User: The target is the tRNA threonylcarbamoyladenosine biosynthesis protein TsaE.

Target sequence: MKIVADAQGLGSVIEKILERFPKEGIILLQGDLASGKTTLVKAFVKALGIEEGATSPTFMVQQCYGDRVCHYDIYNEGTKKFVESGLLEELERPGYHFIEWADEDLKEILEHYGFDYLTIEIVPKEGKREYRLHYEA

Starting antibody Fv, numbered sequentially along each chain: VH: EVQLVQSGAEVKKPGASVKVSCKASGYNFKKFLMHWVRQAPGQGLEWIGGIILIIDSQIYRRKFQGRVTMTADTSTSTVYMELSSLRSEDTAVYYCARLKRVILDYWGQGTLVTVSS VL: DVQVTQSPSSLSASVGDRVTITCRSSQSIRVSEGKNALSWYLHKPGKAPQLLIYEASNRFSGVPDRFSGSGSGTDFTLTISSLQPEDFATYYCMQNRFFSSTFGQGTKVEIK

All structures and outcomes here are computed predictions, not measurements.

Heavy-chain R101 forms a salt bridge with target E111 and a backbone hydrogen bond to target H112. What does R101H do?

Model: It is predicted to be tolerated, but brings no gain and is not kept. Histidine still rests against target E111 while losing both polar contacts, which suggests that neither is essential.

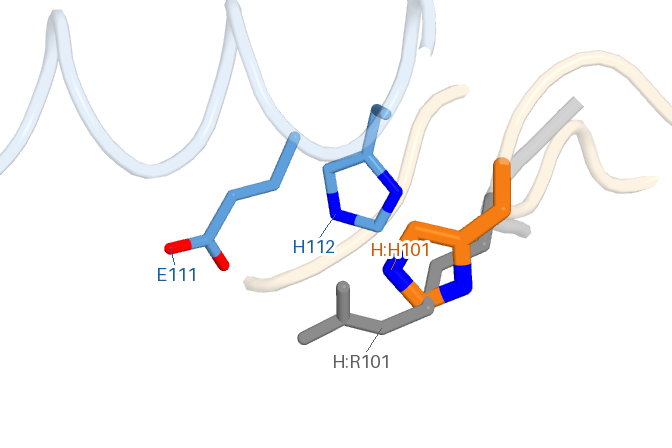
Heavy-chain R101H, with the old side chain gray, the new one orange, and target E111 and H112 blue. Only one of the repeated predictions is pictured each time, with dashes for its possible hydrogen bonds; only those that persist from model to model count as bonds in the text.

User: Heavy-chain L33 lies against target H112 and Y113, and light-chain V31 against target G114. What about heavy-chain L33G + light-chain V31I?

Model: The predicted loss is large, so the starting design stays. The variant cannot be placed reliably on the target. Glycine may leave a cavity beside two target rings, but neither mutation is tested alone.

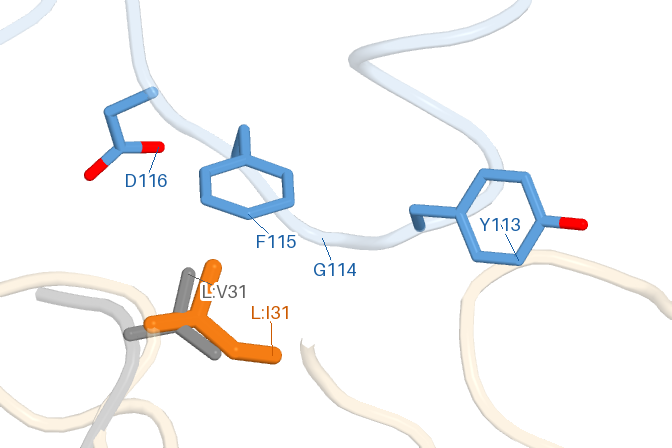
Light-chain V31I, overlaid on the earlier design's pose, with target Y113, G114, F115 and D116.

User: Heavy-chain I55 touches target T79, K80, V83, D105 and I109. Heavy-chain V102 meets target Y113 and hydrogen-bonds to target H112, backbone to backbone. How does I55V + V102T fare?

Model: The pair is predicted to improve binding and becomes the best design so far. Valine gives up only target V83, and threonine preserves the contacts at its position. Heavy-chain R101 gains a bond between its backbone and that of target H112, while light-chain F99 loses a backbone hydrogen bond to target E92. These shifts offer no clear explanation, and neither mutation can take the credit alone.

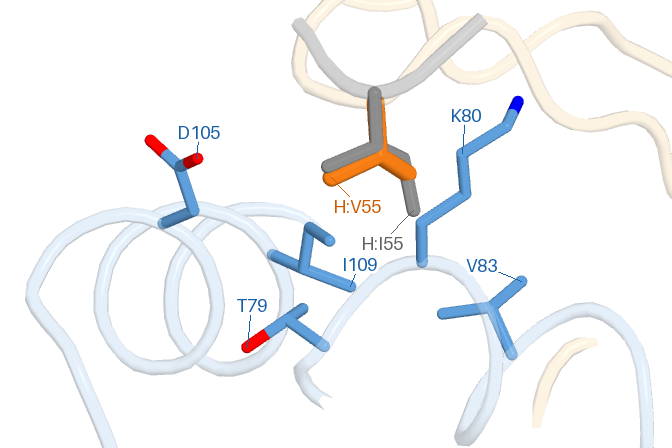
Heavy-chain I55V among target T79, K80, V83, D105 and I109.

User: Light-chain S32 hydrogen-bonds to target D116, and light-chain F98 leans on target E92. What happens with S32H + F98Q?

Model: Predicted affinity is about the same, and the pair is set aside. Histidine trades target D116 for Y117. Glutamine keeps target E92, adds target F115 and forms a backbone-to-backbone hydrogen bond with target Y113. Gains and losses may cancel.

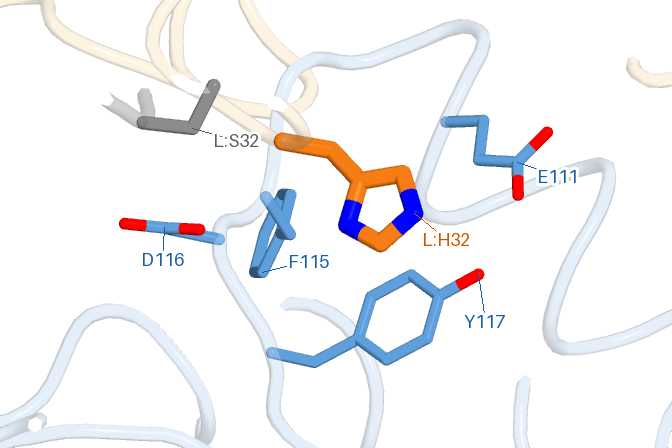
Light-chain S32H, with the old binder overlaid on the new pose, near target E111, F115, D116 and Y117.

User: Heavy-chain V55 sits against target T79, K80, D105 and I109. What does V55N do?

Model: It is predicted to impair binding, so valine stays. Asparagine only grazes that patch, and heavy-chain S57 loses its hydrogen bond to target E84, although heavy-chain H35 gains one to target Y113. A polar amide probably suits this partly nonpolar surface less well.

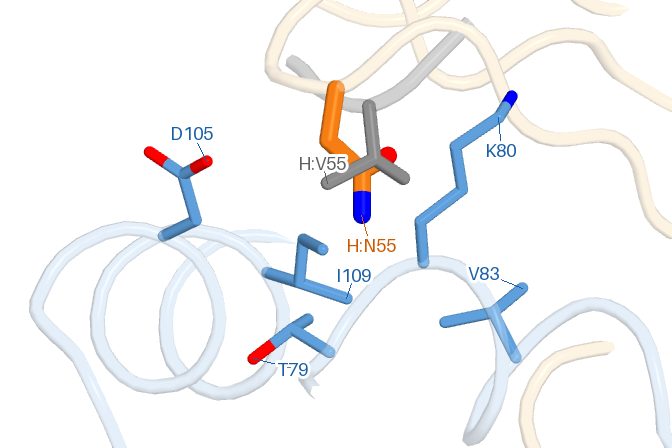
Heavy-chain V55N with target T79, K80, V83, D105 and I109.

User: And heavy-chain V55W, replacing the same valine in the same patch?

Model: The modelled interface deteriorates sharply, and the mutation is dropped. No dependable binding pose emerges. Tryptophan is plausibly too bulky for a space that accommodates valine or isoleucine.

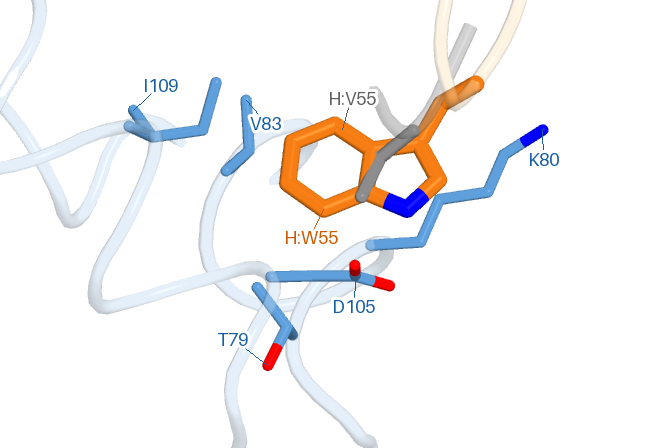
Heavy-chain V55W with target T79, K80, V83, D105 and I109.

User: Heavy-chain S57 touches target V83 and hydrogen-bonds to target E84. How does S57T compare?

Model: It is predicted to be neutral, so serine remains. Threonine contacts target V83 and E84 and now hydrogen-bonds to target K80. One small hydroxyl side chain seems to serve as well as the other.

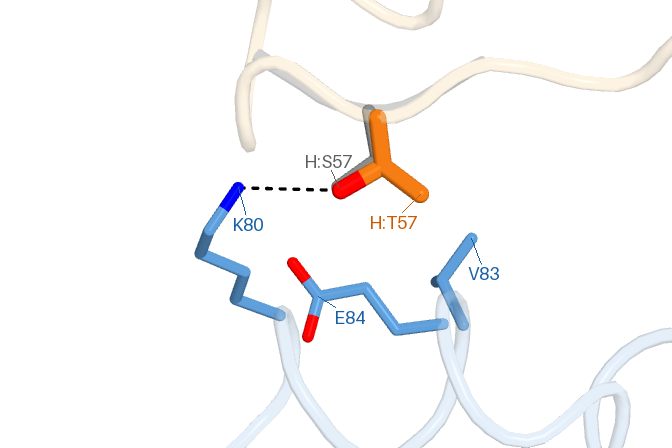
Heavy-chain S57T beside target K80, V83 and E84.

User: Heavy-chain I54 lies across target D105, E108 and I109. What follows from I54D?

Model: Predicted affinity is much lower, and isoleucine is retained. Aspartate puts a negative charge close to target D105 and E108. Heavy-chain V55 also loses its packing against target I109, as does light-chain S32 against target D116, though heavy-chain I52 picks up target V83. Charge repulsion and lost nonpolar contact are the likely causes.

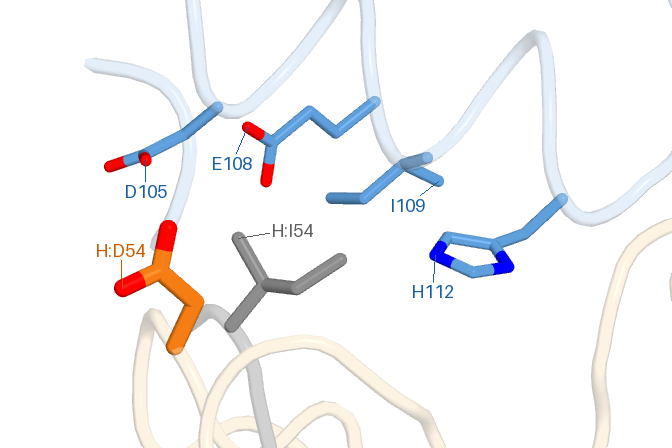
Heavy-chain I54D with target D105, E108, I109 and H112.

User: Heavy-chain D56 makes a backbone hydrogen bond to target K80. What about D56E?

Model: Predicted binding hardly moves, and aspartate stays. Glutamate keeps the same bond and charge, and a backbone contact probably depends little on side-chain length.

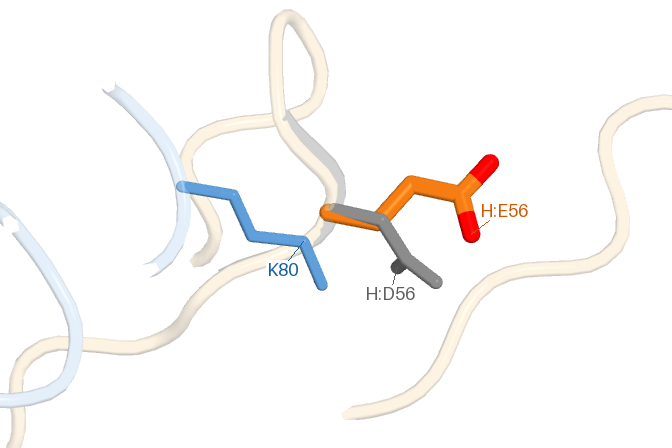
Heavy-chain D56E next to target K80.

User: Heavy-chain T102 touches target Y113 and pairs its backbone with that of target H112. What is the effect of T102L?

Model: It is predicted to be advantageous and joins the best design so far. Leucine keeps both contacts and reaches target G114. Light-chain K35 gains a hydrogen bond to that glycine's backbone, while light-chain S32 loses packing against target D116. The longer nonpolar side chain probably fills the space at the end of the target helix more fully.

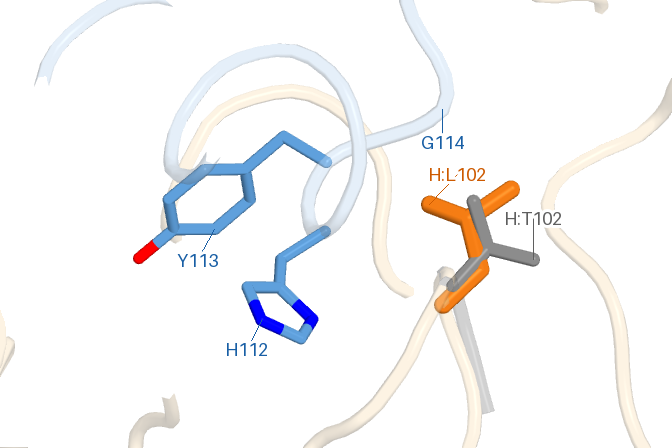
Heavy-chain T102L with target H112, Y113 and G114.

User: Light-chain S32 still hydrogen-bonds to target D116. How does S32R fare?

Model: This mutation is predicted to be damaging and is left out. Despite the opposite charges, arginine only brushes target D116, and light-chain K35 loses its packing and hydrogen bond with target G114. That disturbance may matter more than the serine's bond, which the tolerated S32H + F98Q variant also lacks.

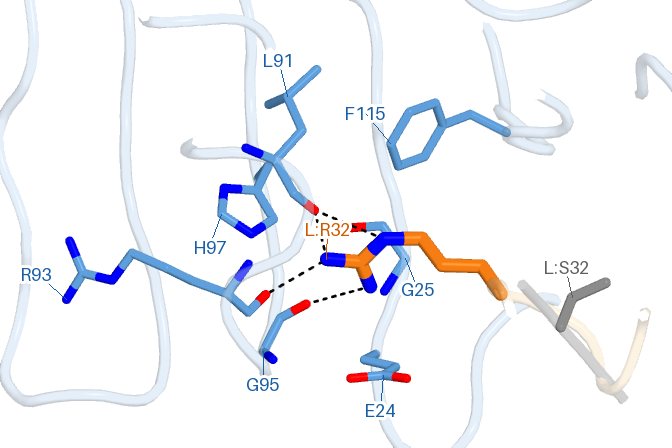
Light-chain S32R with target residues including L91, R93, H97 and F115.

User: Heavy-chain L99 makes only glancing contact with target H112 and Y113. What does L99W do?

Model: The modelled interface improves, making this the best design so far. Tryptophan settles against target Y113 and hydrogen-bonds to the backbone of target H112. Its broad ring, which carries an NH donor, likely uses space that leucine leaves open.

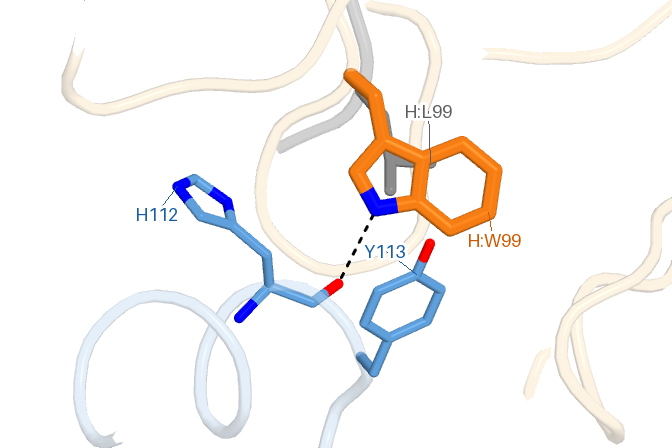
Heavy-chain L99W beside target H112 and Y113.

User: Heavy-chain F32 rests on target H112. What about F32Y?

Model: Predicted affinity is essentially unchanged, so phenylalanine stays. Tyrosine makes the same contact, and its hydroxyl appears to add little.

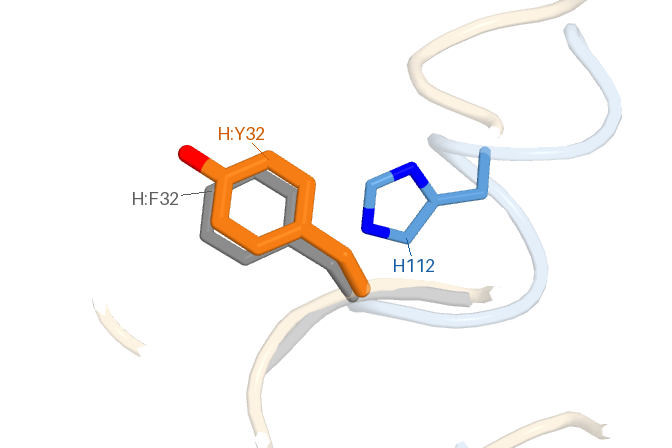
Heavy-chain F32Y next to target H112.

User: Heavy-chain F32 contacts target H112, and heavy-chain R101 has its salt bridge to target E111. What happens with F32Y + R101N?

Model: The pair is predicted to be tolerated, without a gain, and is not adopted. Tyrosine again lies against target H112, while asparagine gives up target E111 and hydrogen-bonds to target H112. As with heavy-chain R101H, the salt bridge looks dispensable.

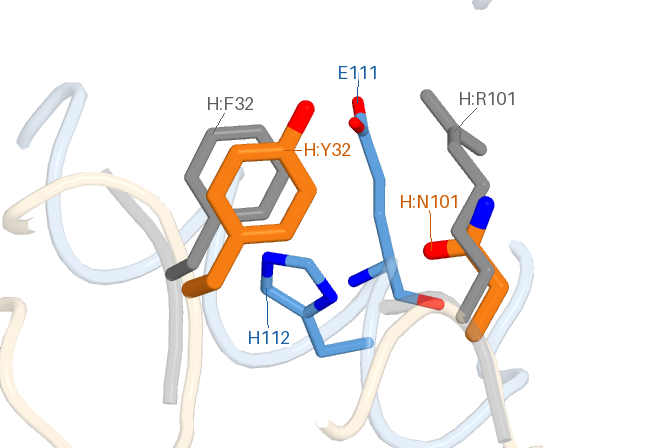
Heavy-chain F32Y + R101N with target E111 and H112.

User: Which design is best overall?

Model: The one carrying heavy-chain I55V + L99W + V102L, with position 102 reached by way of threonine and the light chain unchanged. Its predicted binding is far better than the starting design's, and its interface is modelled with confidence.

Final sequence: VH: EVQLVQSGAEVKKPGASVKVSCKASGYNFKKFLMHWVRQAPGQGLEWIGGIILIVDSQIYRRKFQGRVTMTADTSTSTVYMELSSLRSEDTAVYYCARWKRLILDYWGQGTLVTVSS VL: DVQVTQSPSSLSASVGDRVTITCRSSQSIRVSEGKNALSWYLHKPGKAPQLLIYEASNRFSGVPDRFSGSGSGTDFTLTISSLQPEDFATYYCMQNRFFSSTFGQGTKVEIK

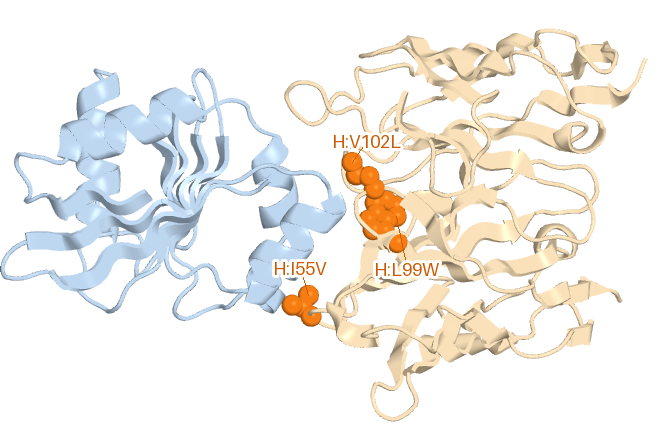
The final complex, with the target pale blue, the binder pale orange and side chains that differ from the start as orange spheres.

User: What does this target want from a binder?

Model: The predictions favor close packing around target H112, Y113 and G114, with tryptophan at heavy-chain 99 and leucine at heavy-chain 102, both residues hydrogen-bonding to the target backbone. Near target I109, they favor aliphatic side chains: isoleucine at heavy-chain 54 and a compact one such as valine at heavy-chain 55.

Salt bridges join heavy-chain K31 to target E108, light-chain K35 to target D116 and light-chain R97 to target E92, and light-chain F99 covers target L88, Y113 and F115, though no variant tests these positions. Heavy-chain 32, 56 and 57 accept conservative mutations, and heavy-chain 101 accepts histidine or asparagine.

The predictions argue against a negative charge at heavy-chain 54, an amide or bulky ring at heavy-chain 55, and arginine at light-chain 32. Keeping heavy-chain L33 also looks prudent, although that evidence comes only from a paired mutation.